# A helical minibinder against a bacterial (R)-specific enoyl-CoA hydratase

The starting design is a 63-residue minibinder with two helices, modelled against a bacterial (R)-specific enoyl-CoA hydratase.

Target: MPLDLDALSNWDFEEIEQTLTERDTILYALGLGFGEDPTDRKELAFVYEDGLRAVPSMAVTMGYPGFWLRNPKTGVNWQKVLHGEQWLDIYKPLPVKGNIIGRSRIDFISDKGEGKGAVIYQSREIIDAETGDKLARVAMSAFCRGDGGFGGENRPGPAPTALPDRAPDHVCDIETLPRQALVYRLSGDMNPLHADPDVARSVGFDRPILHGLATYGLAARAILKSLLDYDAARLVGLDVRFSAPVYPGETVRFEIWEEGGEARFRASIPARDVVVLNNGAARFA

Starting design: GHTPEQRALLKKFRDVEKEYFDAYEEMEENGGEANEELYEKYVDLYDQLIDAEYKVFAEIYMQ

A model of the two together, with the target as the first chain:
Amino acid sequence: MPLDLDALSNWDFEEIEQTLTERDTILYALGLGFGEDPTDRKELAFVYEDGLRAVPSMAVTMGYPGFWLRNPKTGVNWQKVLHGEQWLDIYKPLPVKGNIIGRSRIDFISDKGEGKGAVIYQSREIIDAETGDKLARVAMSAFCRGDGGFGGENRPGPAPTALPDRAPDHVCDIETLPRQALVYRLSGDMNPLHADPDVARSVGFDRPILHGLATYGLAARAILKSLLDYDAARLVGLDVRFSAPVYPGETVRFEIWEEGGEARFRASIPARDVVVLNNGAARFA
Amino acid sequence: GHTPEQRALLKKFRDVEKEYFDAYEEMEENGGEANEELYEKYVDLYDQLIDAEYKVFAEIYMQ
Repeated sequence: MPLDLDALSNWDFEEIEQTLTERDTILYALGLGFGEDPTDRKELAFVYEDGLRAVPSMAVTMGYPGFWLRNPKTGVNWQKVLHGEQWLDIYKPLPVKGNIIGRSRIDFISDKGEGKGAVIYQSREIIDAETGDKLARVAMSAFCRGDGGFGGENRPGPAPTALPDRAPDHVCDIETLPRQALVYRLSGDMNPLHADPDVARSVGFDRPILHGLATYGLAARAILKSLLDYDAARLVGLDVRFSAPVYPGETVRFEIWEEGGEARFRASIPARDVVVLNNGAARFA
Repeated sequence: GHTPEQRALLKKFRDVEKEYFDAYEEMEENGGEANEELYEKYVDLYDQLIDAEYKVFAEIYMQ
């Protein structure tokens, strides 16, 4: 069934109500490897309830509507969908617990043409259910490579961030555990691609791959460590383009440039000479 | 290592990425989206970038 533009244009996302607990907050940070050095009190603040802080990238897990593109009413060939880009804006510090509302929408759909695919741009507002405050906006693009030619507009998305043509100001290597995806998946993304070796092989990977959003969270960890002295409140924006998977157990190298009170970054796997996050941008309060 | 074919795909991606950013900057300096000629060039390069990115992913990592 082809992509159904009318269905997508009228898509009724239910609001998602979530009771966030400190356990959820700690589990998310553990899934990113926070607290690997048990004597590092600055990382311990994200995995120990006494003085607990939320990792800012946790917003991407909040109020999550699930993999709604899998719904056959979309007409999308969900098996050919790739997560392309991730954007985050934080307007107020994330709570470590409380009632959260996620309110999702489709921002626009770009038709690249017959045989060229489509791109769906979607966003989610993260709202404190107690105060009504907007805490964050989480946005992503889905490249629907099996869909296109439905007669829609071909519209480019937001321009990616160019990286400086100079040596990085910081290099931060983050090791991942072979079991990292098995921990990270407990924060909501239960896609078997990240757990079942038969599923991973069926789509062309030698073994389960790490979630793109886990690698994204490692970017937050690298920025907090390298530039912000783990002051979580200062990280208020985080944007990337996903360019290749990470296999759990690999070391991820973050190259970081300081630019005008912001940062640019790129993530790679030195052992495979591959870029896994490109066009990274981090914004500071 | 990469094979010669994989290196060619990576080079194509880097070349398109540079052309894309050059076109974006030129468009922004000369009227933005209102400059139809530069906007059309930018849109074409954006699509080439998406295609080149996907080919790197598909040919190197999806086997």

The binder's first helix rests Y20, F21 and Y24 on the target loop from A159 to A162, while its E17 hydrogen-bonds to target N278 and N279. The second helix runs from target P156, past K112, F143 and R241, to a patch around P245 and F205.

All structures and binding changes here come from computation, with nothing measured at the bench. Each candidate carries one or two replacements and is compared with the incumbent, the best design so far.

## The second helix along target K112 and R241

The first candidate carries Y46E. The binder's tyrosine lies against target P156 and hydrogen-bonds to Y121 and the backbone of G157. The replacement is predicted to be very helpful, and this candidate becomes the incumbent. Glutamate gives up Y121, keeps the P156 and G157 contacts, and forms a salt bridge with target K112. Elsewhere, binder Y39 reaches P156 and H2 engages target D273 more closely, while Y54 leaves target F143. The likely advantage is a side chain that complements the lysine's charge while still holding the loop.

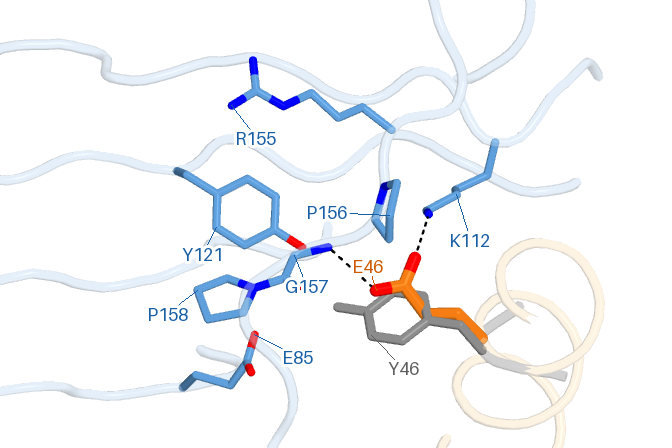
Y46E near target K112, Y121, P156 and G157, with the old side chain gray, the new one orange and target residues blue. These views use one predicted model apiece and draw its polar contacts as dashes; only those that persist from model to model count as bonds in the text.

E53R changes a binder glutamate that forms a salt bridge with target R241. It is predicted to be harmful. The new arginine sits close to R241, so repulsion probably takes the place of attraction. Binder Y61 also loses a hydrogen bond to the backbone of target V275.

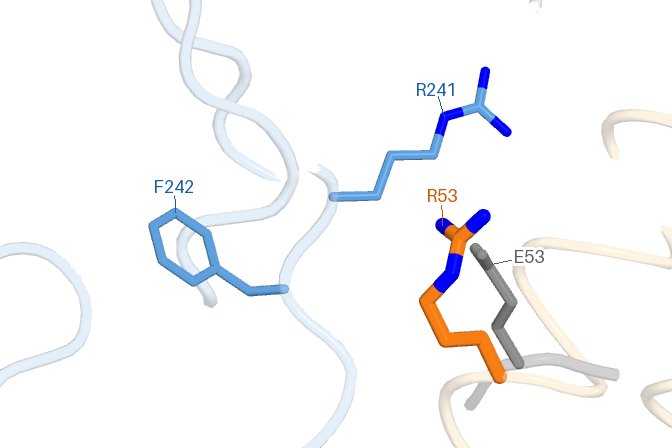
E53R beside target R241 and F242.

The next candidate combines E53W, at that same salt bridge, with M62L, where the binder's methionine touches target G204 and F205. Together they are predicted to be very harmful. Tryptophan lies against target L82, F143, F242 and S243 and hydrogen-bonds to the F242 backbone, while leucine finds no stable partner. Hydrogen bonds from binder H2 and Y61 also disappear. The added packing may be poor compensation for the lost charge pair, although this candidate cannot separate the two replacements.

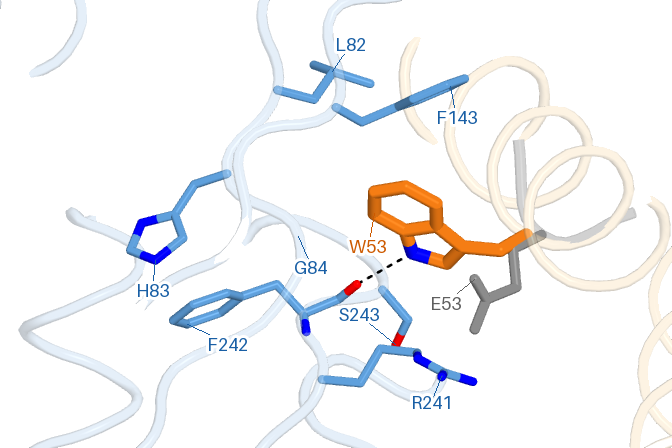
E53W among target L82, F143, R241, F242 and S243.

E46A shortens the binder glutamate that engages target K112, P156 and G157. The change is predicted to be very harmful. Alanine only grazes P156, and binder Y39 loses its hold on that proline too. A methyl group can form neither the salt bridge nor the hydrogen bond, which probably explains the cost.

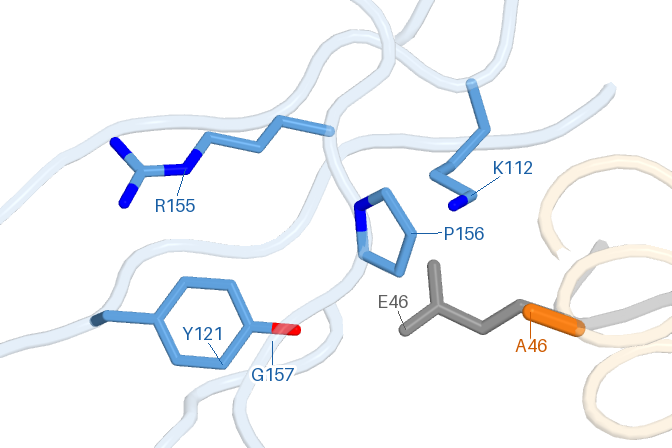
E46A near target K112, P156 and G157.

E46L alters the same glutamate, this time alongside F21T, where the binder's phenylalanine covers target P160, T161 and A162. This pair is predicted to be very harmful. The model cannot place the binder reliably, so there are no new contacts to interpret. Losing a charge pair on one helix and an aromatic surface on the other could each contribute.

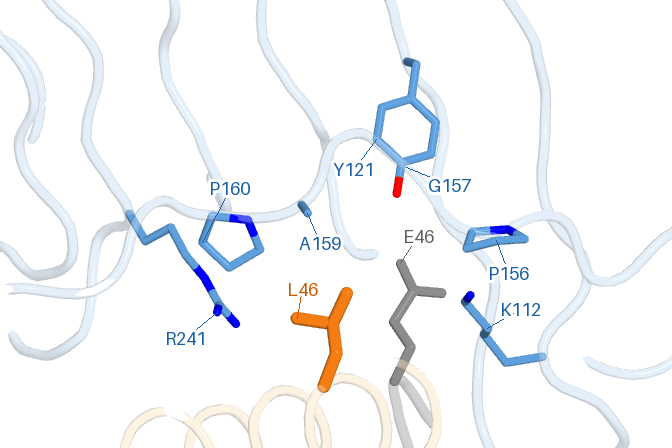
E46L with target K112, Y121, P156 and G157.

D51E lengthens a binder aspartate that has no lasting contact with the target. It is predicted to be harmless, with no clear gain, and the incumbent stays. Glutamate does reach target K116 to form a salt bridge. Such a pair may add little if water competes for both charges.

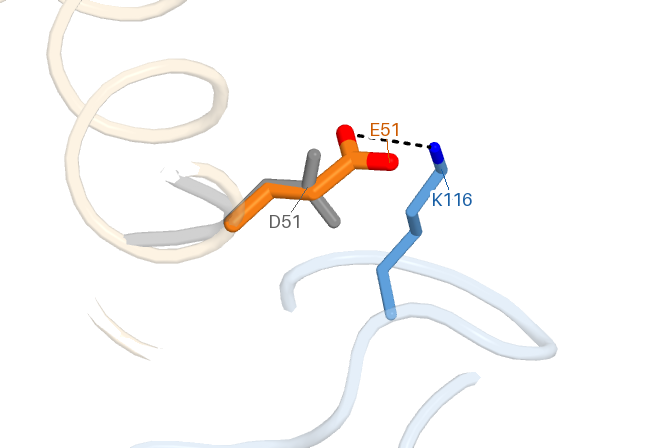
D51E beside target K116.

## The patch around target A244

One candidate joins F13Y to Y61I. Binder F13 just brushes target N278, while Y61 lies on target S243, A244 and V274 and hydrogen-bonds to the V275 backbone. The combination is predicted to be harmless but no better, and is not retained. Y13 hydrogen-bonds to N278, and I61 rests on A244, P245 and V274 without the old hydrogen bond. Binder Y54 also regains target F143, and E53 packs against R241. Gains and losses may cancel, or both replacements may matter little.

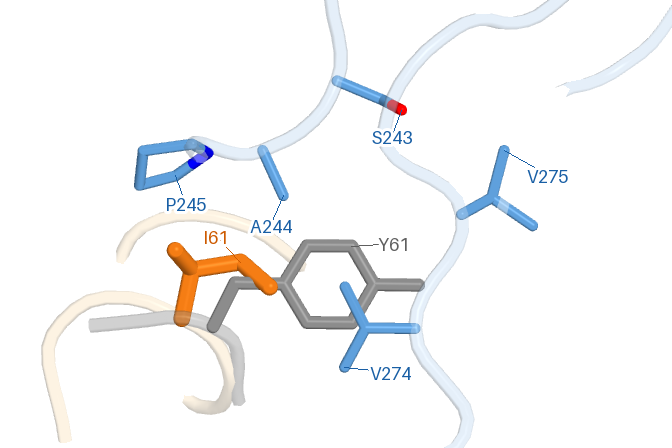
Y61I with target S243, A244, P245, V274 and V275.

F57W enlarges a binder ring that rests on target L82. The replacement is predicted to be harmful. Tryptophan still touches L82 and binder Y54 recovers target F143, but H2 and Y61 lose hydrogen bonds to target D273 and V275. The larger ring may nudge the binder out of position without finding a new partner.

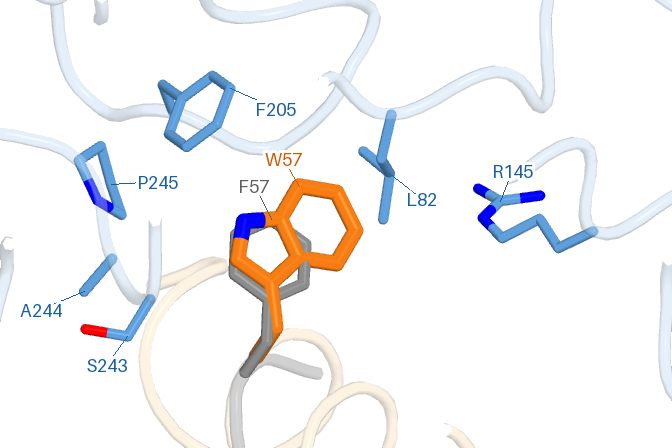
F57W near target L82, R145, A244 and P245.

Y61L returns to the binder tyrosine that contacts target S243, A244, V274 and V275. This candidate is predicted to be harmful. Leucine keeps only A244 and V274. The lost hydrogen bond is an incomplete explanation, because the isoleucine candidate lacks it too. Isoleucine's contact with P245 might make the difference, as might the F13Y that accompanies it.

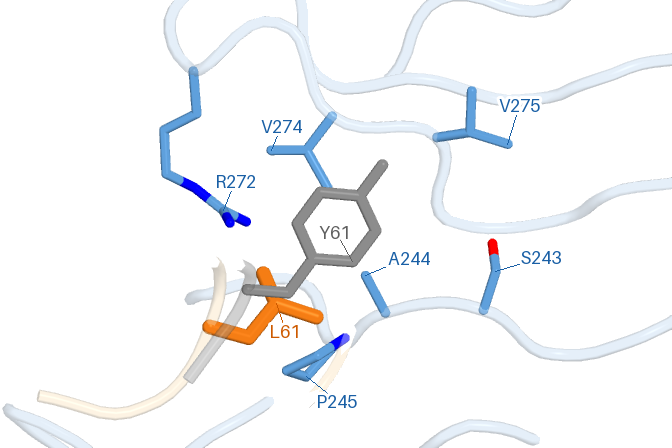
Y61L near target S243, A244, V274 and V275.

## The first helix, the N-terminus and the long contact face

R7K and D22A change first-helix residues of the binder, neither of which holds a steady contact with the target. They are predicted to be harmless and leave the incumbent in place. The new side chains also stay clear of the target, which probably accounts for the unchanged outcome.

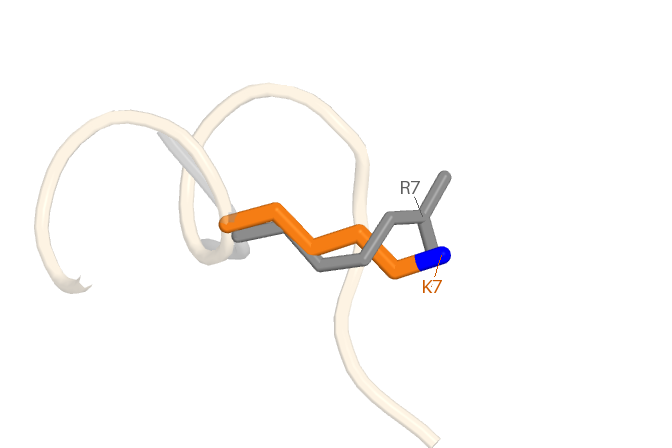
R7K, with no target residue near enough to be drawn.

H2R is tested with I50L. The binder's histidine touches target D273 and hydrogen-bonds to its side chain and backbone, while the isoleucine lies on target F143. The pair is predicted to be helpful, and both replacements join Y46E in a new incumbent. Arginine retains the packing and backbone bond and forms a salt bridge with D273, while leucine touches target K112 as well as F143. Binder Y61 loses its hydrogen bond to target V275, so that bond appears dispensable. A dependable positive charge and a better-fitting nonpolar shape are both plausible contributors, and neither is tested alone.

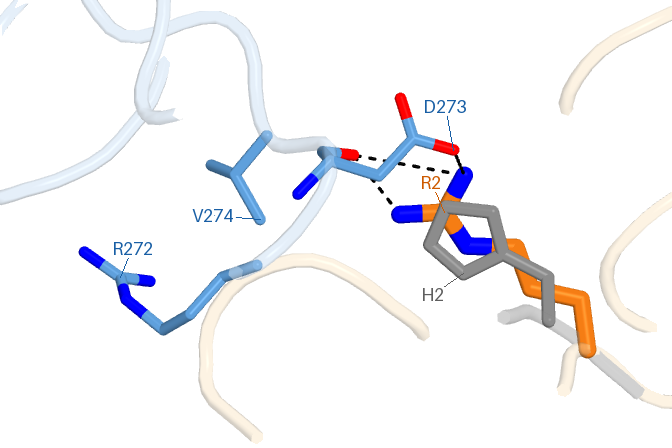
H2R beside target R272, D273 and V274.

The following candidate carries E36K and F57R. Binder E36 has no stable target partner, and F57 now rests on target A244. Their joint effect is predicted to be harmful. K36 remains free, while R57 touches target S243 and hydrogen-bonds to the backbones of F242 and S243. The contacts point tentatively to position 57, where those bonds may not repay the cost of drawing a charge out of water and losing the ring.

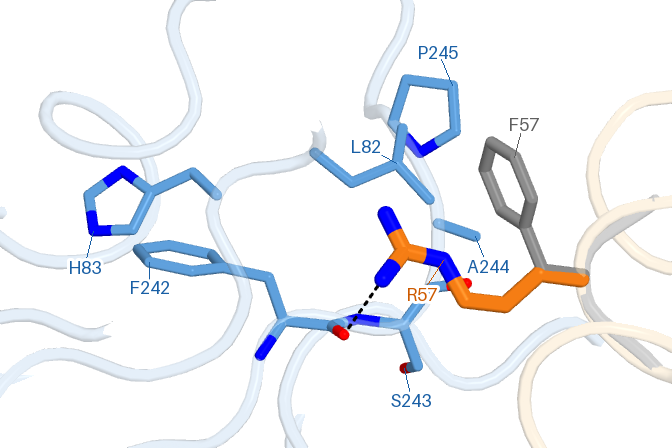
F57R with target L82, F242, S243 and A244.

E46P and L50F alter the binder glutamate that holds target K112, P156 and G157 and the leucine that touches K112 and F143. The candidate is predicted to be very harmful. No trustworthy binding arrangement emerges. Proline removes the charge and tends to disrupt a helix, and phenylalanine may crowd the site, but their shares of the loss are unknown.

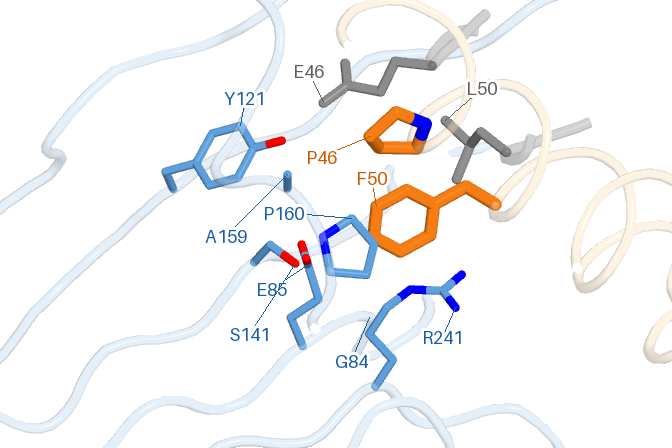
L50F and E46P with target E85, Y121, A159, P160 and R241.

E25D accompanies D47S. Binder E25 makes no regular target contact, whereas D47 forms a salt bridge with target K112 and a hydrogen bond with N154. The two are predicted to be harmless, without improving on the incumbent. D25 stays free, and serine preserves the N154 bond while giving up the salt bridge. With binder E46 still available to K112, another acid there may be redundant.

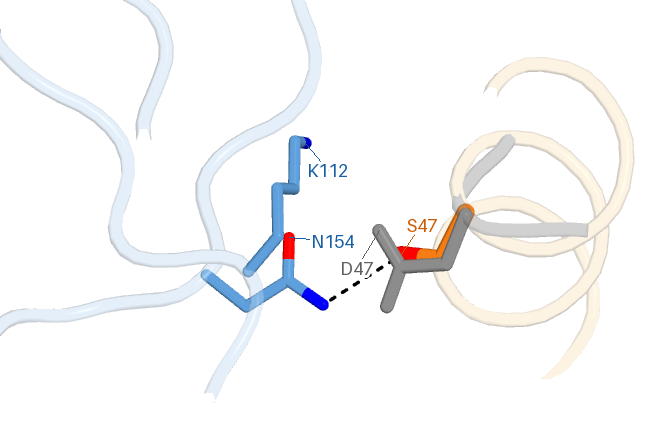
D47S beside target K112 and N154.

M62L is tested alone, at a binder methionine that lies on target F205. It is predicted to be harmless, though no better, and is not kept. Leucine touches both F205 and P245, so either nonpolar side chain seems adequate. This suggests that E53W drives the loss in the earlier pairing, although the incumbent has changed since then.

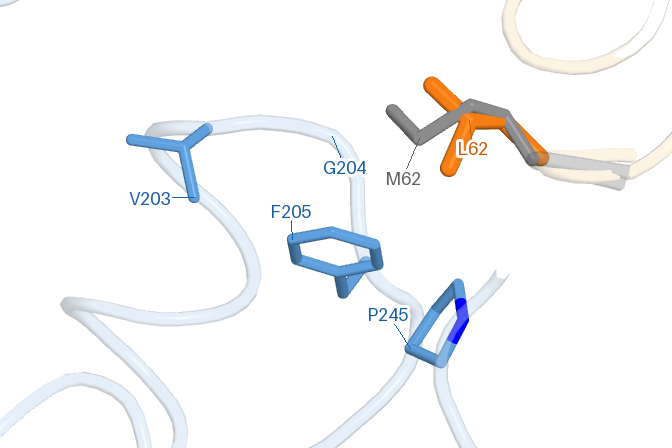
M62L near target G204, F205 and P245.

## The complete interface

The best design carries H2R, Y46E and I50L. Its interface is modelled with confidence, and it is predicted to bind far better than the starting design.

Final design: GRTPEQRALLKKFRDVEKEYFDAYEEMEENGGEANEELYEKYVDLEDQLLDAEYKVFAEIYMQ

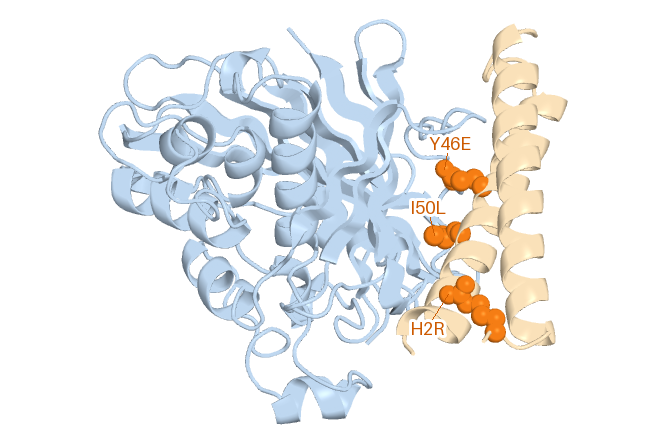
The final complex, with the target pale blue, the binder pale orange and the side chains that differ from the start as orange spheres.

The predictions favor acids at two binder positions: glutamate at 46, which pairs with target K112 while holding the P156–G157 loop, and glutamate at 53, opposite target R241. They also favor arginine at 2, facing target D273, together with leucine at 50 on target F143.

Around these, the best model keeps aromatic binder residues against the target's proline-rich loop: Y20, F21, Y24, Y39 and Y42. Binder E17 hydrogen-bonds to target N278 and N279, and Y54 meets target L82 and R145, though neither is varied. Near target A244, phenylalanine at 57 is favored over tryptophan and probably arginine, and tyrosine at 61 over leucine. Position 62 accepts methionine or leucine, and 47 tolerates serine.

The predictions argue against stripping the charge from 46, putting a positive charge or probably a bulky ring at 53, and enlarging the ring at 57. An extra salt bridge from 51 to target K116 brings no expected gain.